Interviewer: The target is DNA mismatch repair protein MutT, from Alphaproteobacteria.

Target sequence: MALNQGVDFIGVGSSLAILQNQKLLLYKRLKPLEAGFWSIVGGKVDHMEPAPSAARREAEEETGLKIGKVDFLTALERIHTSAKEHWILMIYKTTDFAGEPTLAEPDKLSDFGWFSLDDLPNPLSDVTKAILPFLR

Starting binder: NNIIKNYAGMSPKERKEYIKALKQAISILEDAIEELKKQFKESDHPEVKKLIKHNIKMLENAKKQLEKELKKVQ

A model of the two together, with the target as the first chain:
């Protein structure tokens, strides 16, 4: 039987803040937790996968972009008592990408856009709120 | 199945994979702690330095929890 990270032990996720011309790329979440919230892209770190590689891979899967260099930005602890989940999120940033963002996973994400750091949409995910002091 | 939460019922293969997953998570946290310490040294913004220091402590606590868990299953 496989172990479920984040449920059976503290899991590790990775997220990526993608920036262009002082705007942040955000996607609107469809699935719990935080359905309806605007968030940077990300997901679970796979077995044997480096955390920055997970950030890049999840971003490419969700946006259709080709991601280059990423830099570590910060980390966030997420504890969801009712869901019995405990995660540490490794958060990276980048300006090094190619292509145009798309809605590559329409069953998970419903919308996207480039938003000025002074005019962000609402509501924002916890991970997105947590990184703002490091981006400003 | 709660085999993972009950170490007595864990198969040898399940135990081996659990140990690998714990070691991976610990290694990722160690790398992040090192990066945050570098950021702390390089930052000249008191407000950001306070957030970095908080995040280092948070990661150290999470690492301790994983290390305790690793001790139980090794």
């Amino acid at each position: 039987m496989a172990l479920n990270q984040g449920v059976d032990f503290i899991g590790v996720g990775s997220s990526l803040a993608i920036l262009q011309n002082q705007k942040l790329l955000l996607y609107k979440r469809l699935k719990p937790l935080e359905a309806g919230f605007w968030s940077i892209v990300g997901g679970k770190v796979d077995h044997m996968e480096p955390a920055p590689s997970a950030a890049r891979r999840e971003a490419e899967e969700e946006t259709g972009l080709k991601i280059g260099k990423v830099d570590f930005l910060t980390a966030l602890e997420r504890i969801h008592t009712s869901a019995k989940e405990h995660w540490i999120l490794m958060i990276y940033k980048t300006t090094d990408f190619a292509g145009e963002p798309t809605l590559a996973e329409p069953d998970k994400l419903s919308d996207f856009g480039w938003f000025s750091l002074d005019d962000l949409p609402n509501p924002l995910s916890d991970v997105t709120k947590a990184i703002l002091p490091f981006l400003r | 199945n709660n085999i993972i939460k009950n170490y007595a019922g864990m198969s040898p293969k399940e135990r081996k994979e659990y140990i690998k997953a714990l070691k991976q998570a610990i290694s990722i946290l160690e790398d992040a702690i090192e990066e945050l310490k570098k950021q702390f040294k390089e930052s000249d913004h008191p407000e950001v330095k306070k957030l970095i220091k908080h995040n280092i402590k948070m990661l150290e606590n999470a690492k301790k929890q994983l290390e305790k868990e690793l001790k139980k299953v090794q």

Designer: Every structure and outcome here is computed, not measured.

Interviewer: The binder's Met58 lies against the target's Ala75, Leu76 and Glu77. Is M58V a predicted upgrade or downgrade?

Designer: A large downgrade, with no reliable binding arrangement. Short, branched valine probably cannot span that strand as methionine does. The starting design remains our reference.

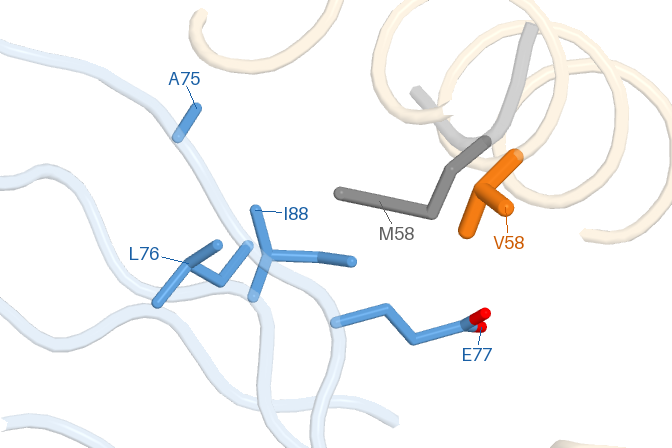
M58V near Ala75, Leu76, Glu77 and Ile88, with the old side chain gray, the new orange and target residues blue. In every panel, a dashed line is a polar contact in that particular model; some don't hold up in repeat predictions, and the text doesn't count them.

Interviewer: Binder residues Asn6 and His45 have no steady target contacts. Are N6R and H45D likely to reinforce binding?

Designer: Yes, likely reinforced; this mutant becomes the reference. Arg6 forms a salt bridge with the target's Asp8, while Asp45 stays unengaged. The charge pairing plausibly helps, though neither change is isolated.

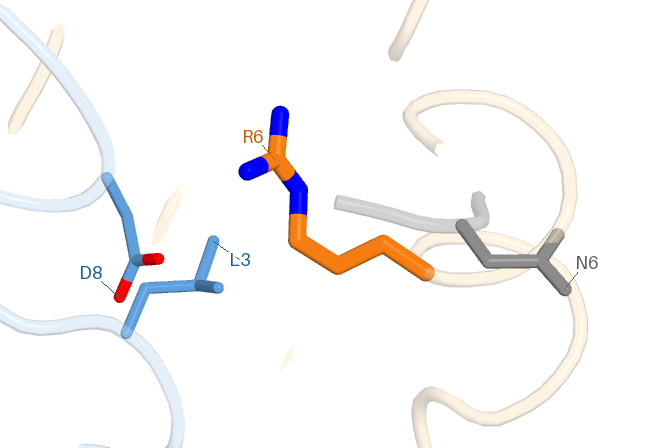
N6R near target Leu3 and Asp8.

Interviewer: Met10 touches the target's Leu3, and Leu51 its Pro133 and Phe134. Is predicted binding preserved with M10K and L51M?

Designer: No, it's sharply reduced. Both new residues keep those partners, while binder Met58 loses Ala75. The contacts don't clearly explain the drop.

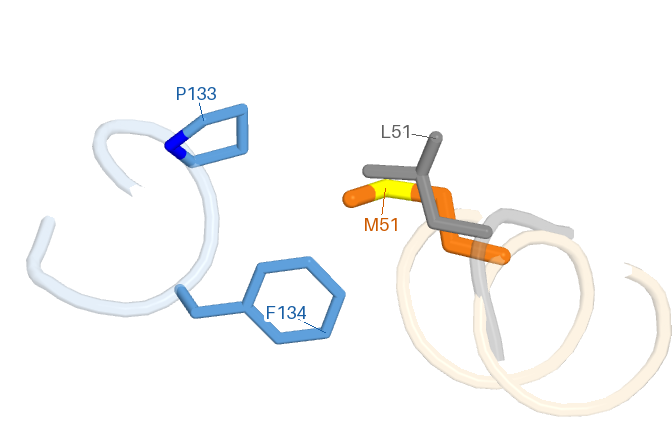
L51M near target Pro133 and Phe134.

Interviewer: Ala32 nestles against the target's Phe72 and Met90. Is A32Q an upgrade or a downgrade?

Designer: A large predicted downgrade, leaving the binder's placement uncertain. This snug hydrophobic spot probably lacks room for glutamine.

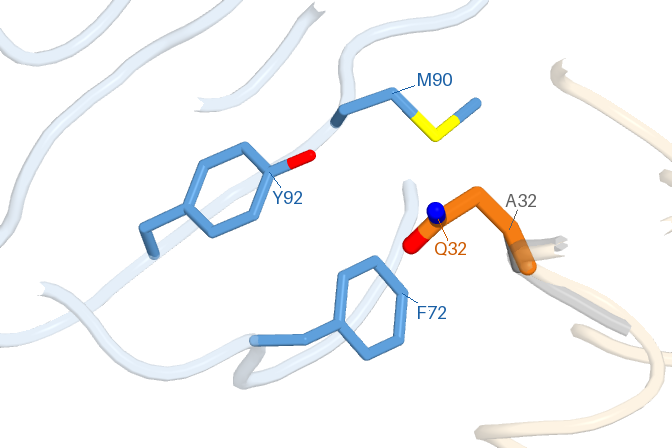
A32Q overlaid on the reference pose, near target Phe72, Met90 and Tyr92.

Interviewer: Gln24 hydrogen-bonds to the target backbone at Asp46, Met48 and Glu49. Is Q24Y likely to reinforce the interaction?

Designer: No, likely badly undermined. Tyrosine keeps only the Glu49 bond, and the binder shifts. Glutamine's amide, which both donates and accepts hydrogen bonds, seems better suited to this loop.

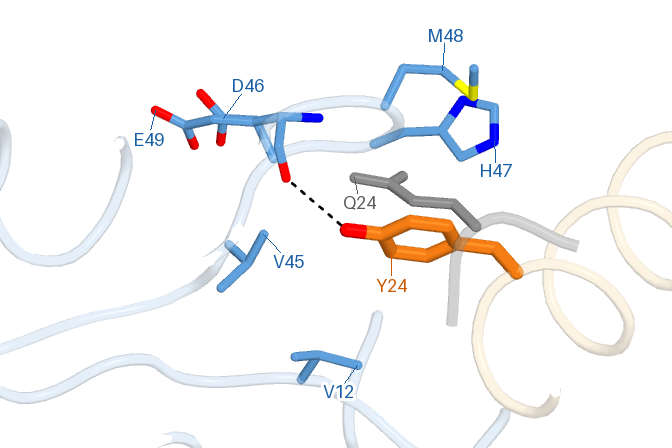
Q24Y near target Val12 and the Val45–Glu49 loop.

Interviewer: Does predicted binding hold up with L51Q, which replaces the leucine against the target's Pro133 and Phe134?

Designer: No, it falls steeply. Glutamine retains only Phe134, and binder Met58 loses Ala75 and Leu76. A polar amide probably covers these nonpolar rings poorly.

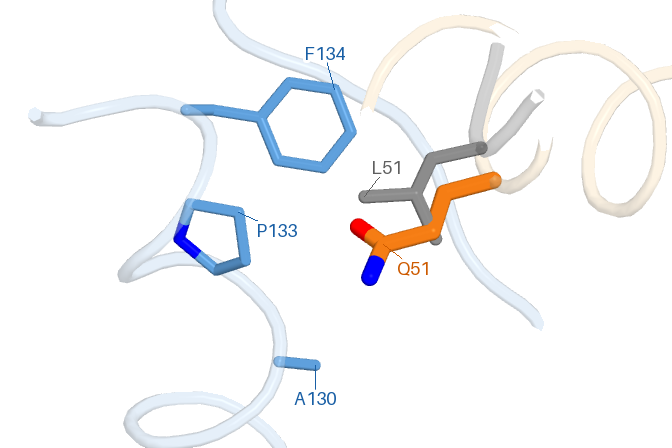
L51Q near target Ala130, Pro133 and Phe134.

Interviewer: Ala25 grazes the target's Val12, while Ile28 contacts Val12, Ala51 and Met90. Are A25S and I28M an upgrade or a downgrade?

Designer: A large predicted downgrade. Serine only brushes Ile10 and Val12, and methionine trades Met90 for Val45. Isoleucine's branched shape may fit better, but either change could be responsible.

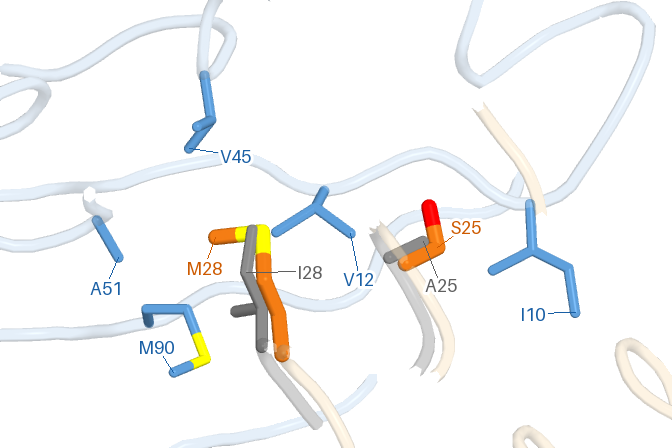
I28M and A25S near target Ile10, Val12, Val45, Ala51 and Met90.

Interviewer: Q24M replaces the glutamine bonded to the target's loop, and I28W the isoleucine against its Val12, Ala51 and Met90. Is reinforcement likely?

Designer: No, binding is likely severely undermined, and no dependable complex emerges. Methionine cannot replace the amide's hydrogen bonds, and tryptophan may crowd the site.

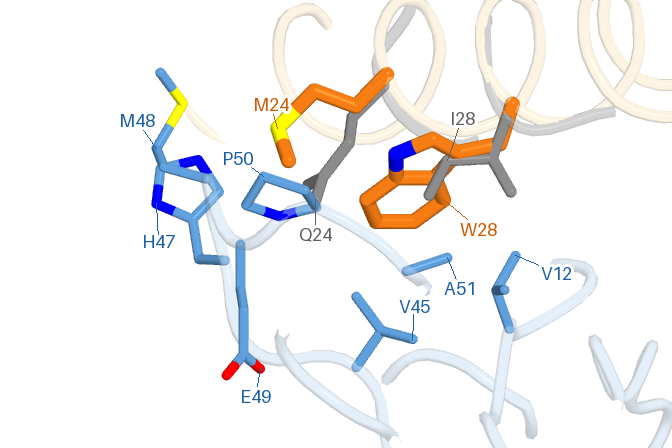
I28W and Q24M overlaid on the reference pose, near target Val12, Val45 and His47–Ala51.

Interviewer: Tyr18 rests on the target's Leu3 and Phe9, and Val48 on its Phe134. Is predicted binding preserved with Y18F and V48L?

Designer: Preserved and improved, so both enter the reference. They keep their partners, and binder Glu17 gains a hydrogen bond to His47. Shedding a hydroxyl or lengthening a side chain may suit these hydrophobic patches; the credit can't be divided.

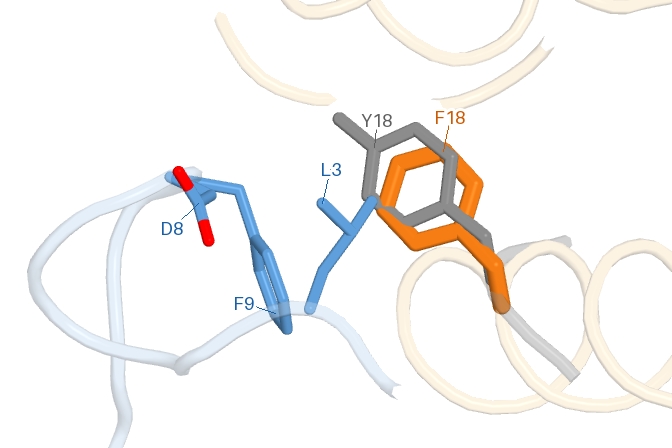
Y18F near target Leu3, Asp8 and Phe9.

Interviewer: Leu51 covers the target's Pro133 and Phe134, and Leu66 its Phe9 and Ile10. Are L51M and L66A an upgrade or a downgrade?

Designer: A predicted downgrade. Methionine keeps its partners, but alanine no longer reaches the target. That lost packing may matter, although the earlier mutant carrying L51M also suffers.

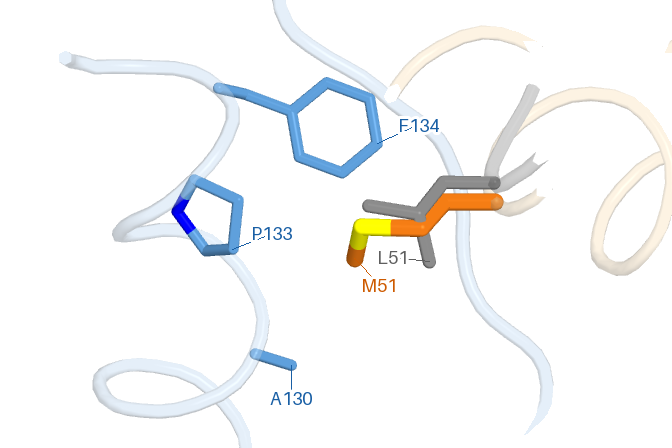
L51M near target Ala130, Pro133 and Phe134.

Interviewer: Ala32 sits against the target's Phe72 and Met90, and Leu66 against its Phe9 and Ile10. Are A32F and L66G likely to strengthen the interaction?

Designer: No, likely much weakened, with no trustworthy placement. Phenylalanine may be too bulky, as glutamine seems to be, while glycine removes packing and can destabilize a helix.

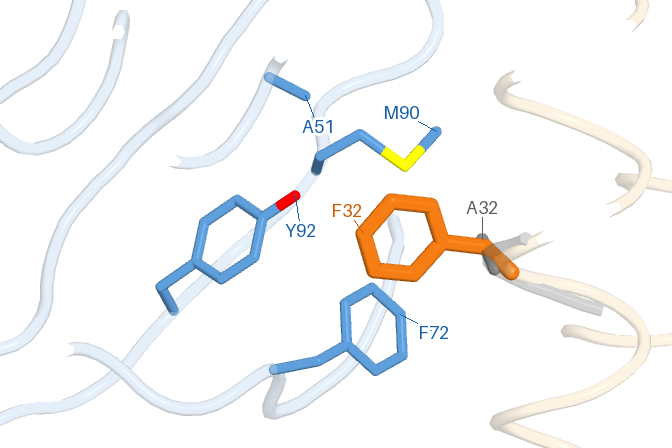
A32F overlaid on the reference pose, near target Ala51, Phe72, Met90 and Tyr92.

Interviewer: Ala25 only skims the target's Ile10 and Val12. Is predicted binding preserved with A25H?

Designer: Preserved and improved, making this the reference. Histidine contacts Gln5, Phe9, Gly11 and Val12, and hydrogen-bonds to Ile10's backbone. Its ring apparently fills space that alanine and serine leave open, while satisfying a polar backbone group.

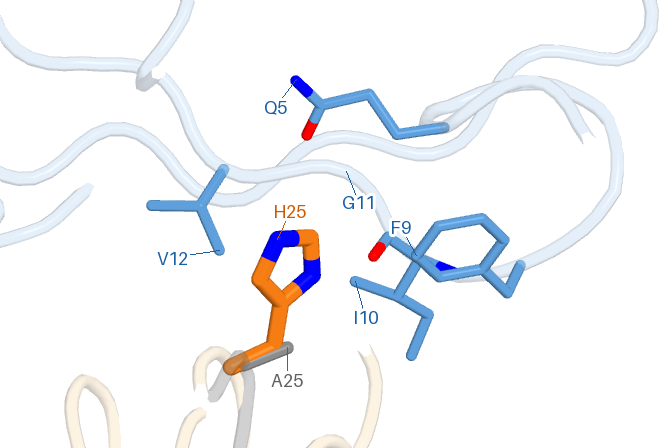
A25H near target Gln5 and Phe9–Val12.

Interviewer: Leu36 meets the target's Phe72, and Leu66 its Ile10. Are L36Q and L66F an upgrade or a downgrade?

Designer: A predicted downgrade. Both contacts persist, but binder Arg6 loses its salt bridge, and Ala21 and Leu22 leave the target's Phe9. Glutamine may suit an aromatic partner poorly, or phenylalanine may nudge the binder.

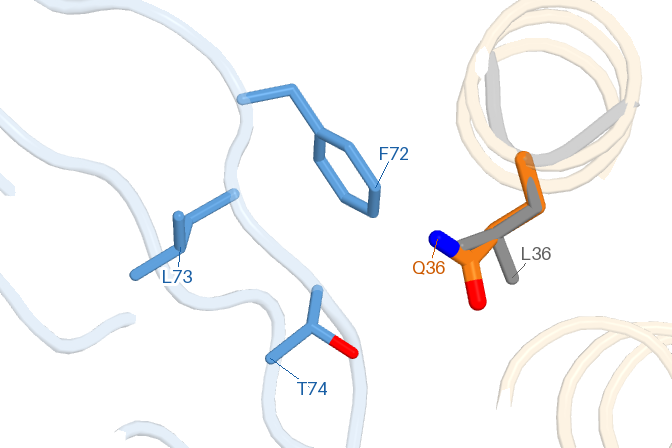
L36Q near target Phe72, Leu73 and Thr74.

Interviewer: Glu14 touches the target's Met1 and bonds to its backbone; Leu48 touches its Phe134. Are E14H and L48A likely to reinforce binding?

Designer: No, likely left about as is, so the reference stands. Histidine contacts Met1 and Ala2 without the hydrogen bond, and alanine loses Phe134. These positions seem forgiving, unless the effects cancel.

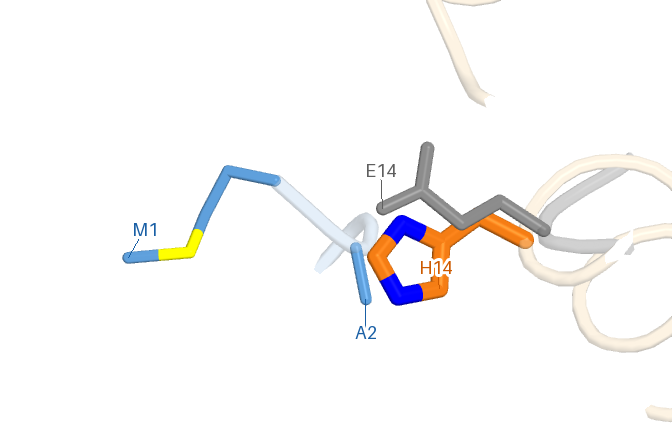
E14H near target Met1 and Ala2.

Interviewer: Leu59 lies on the target's Ala75. Does predicted binding survive L59K?

Designer: It's greatly reduced. Lysine bonds to Ala75's backbone and touches Ala75, Leu76, Glu77 and Ile88, but binder Ala32 loses Phe72 and Leu51 loses Phe134. Burying a charge probably costs more than the added contacts repay.

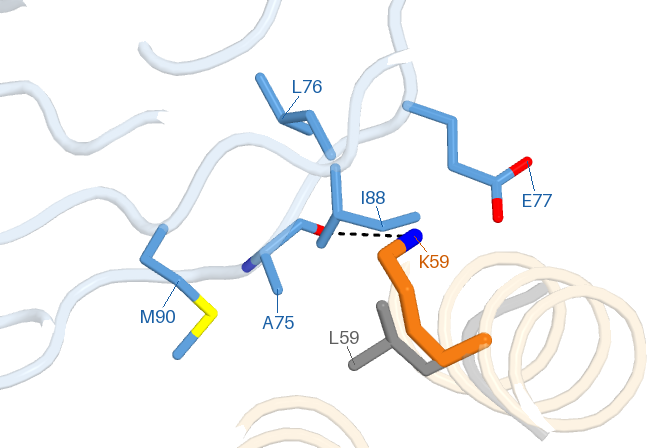
L59K near target Ala75–Glu77, Ile88 and Met90.

Interviewer: Ile28 contacts the target's Val12, Ala51 and Met90, and Leu29 its Ile88. Are I28K and L29Q an upgrade or a downgrade?

Designer: A large predicted downgrade, without a credible bound arrangement. Charged and polar groups presumably lose their water here and find little to replace it.

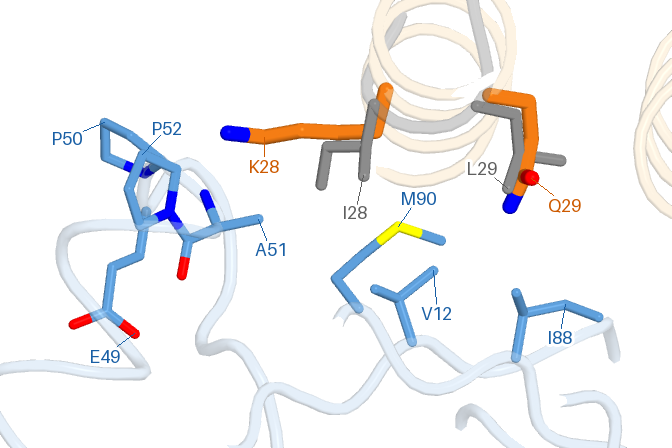
I28K and L29Q overlaid on the reference pose, near target Val12, Glu49–Pro52, Ile88 and Met90.

Interviewer: Ala21 touches the target's Phe9. Is A21R likely to reinforce the interaction?

Designer: No, likely little changed, and it isn't kept. Arginine retains Phe9, reaches His47 and bonds to Val45's backbone. Losses elsewhere, including binder Gln24's packing against Met48, may offset those gains.

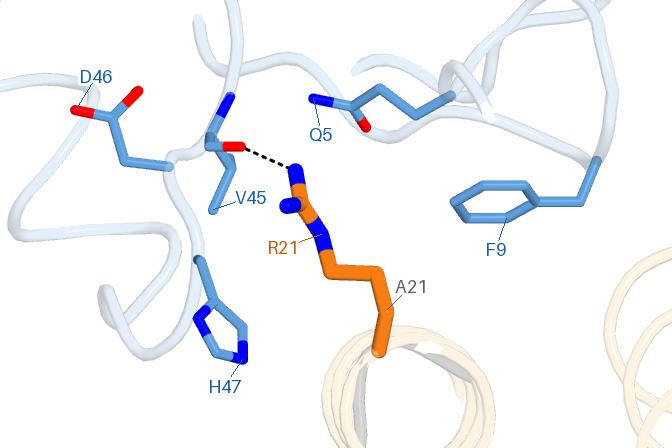
A21R near target Gln5, Phe9 and Val45–His47.

Interviewer: Gln24 bonds to the target's Asp46, Met48 and Glu49, and Leu59 touches its Ala75. Is predicted binding preserved with Q24Y and L59A?

Designer: No, it's reduced. Tyrosine lies along His47, Met48 and Glu49 but again bonds only to Glu49, and alanine loses Ala75. Both losses could contribute.

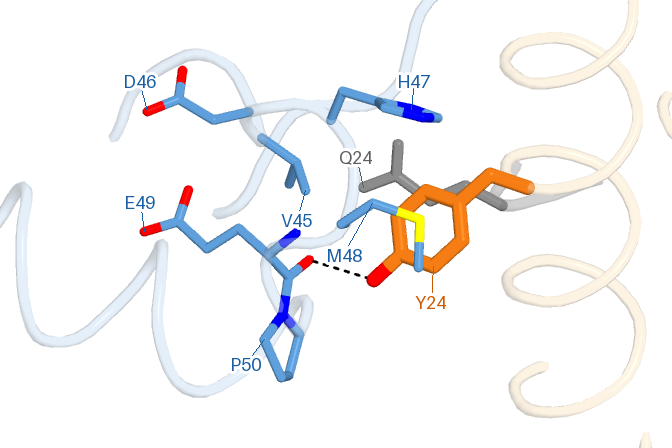
Q24Y near the target's Val45–Pro50 stretch.

Interviewer: Which design comes out best?

Designer: The one carrying N6R, H45D, Y18F, V48L and A25H. It is predicted to bind far better than the start, with a confidently modelled interface.

Final binder: NNIIKRYAGMSPKERKEFIKALKQHISILEDAIEELKKQFKESDDPELKKLIKHNIKMLENAKKQLEKELKKVQ

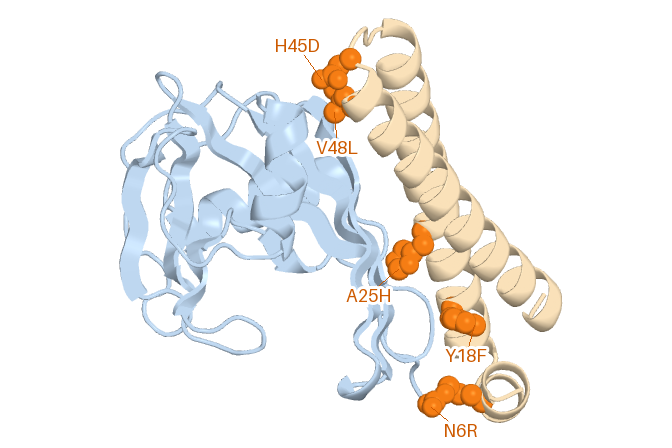
The final complex, target pale blue and binder pale orange, with changed side chains as orange spheres.

Interviewer: What does this target want from a binder?

Designer: The predictions favor hydrophobic side chains against the target's strands: Ile28 and Leu29 by Val12, Met90 and Ile88, small Ala32 by Phe72, and Met58 and Leu59 by Ala75. Leu51 suits the target's Pro133 and Phe134. Its exposed backbone favors polar partners, Gln24 for the Asp46–Glu49 loop and His25 for Ile10. Arg6 opposite Asp8, Phe18 against Phe9, and leucines at 36 and 66 also look favorable, though only from paired changes.

They argue against bulk at binder position 32, shortening Met58, replacing Gln24, and putting charged or polar groups into the hydrophobic contacts. Extra contacts alone don't ensure stronger predicted binding.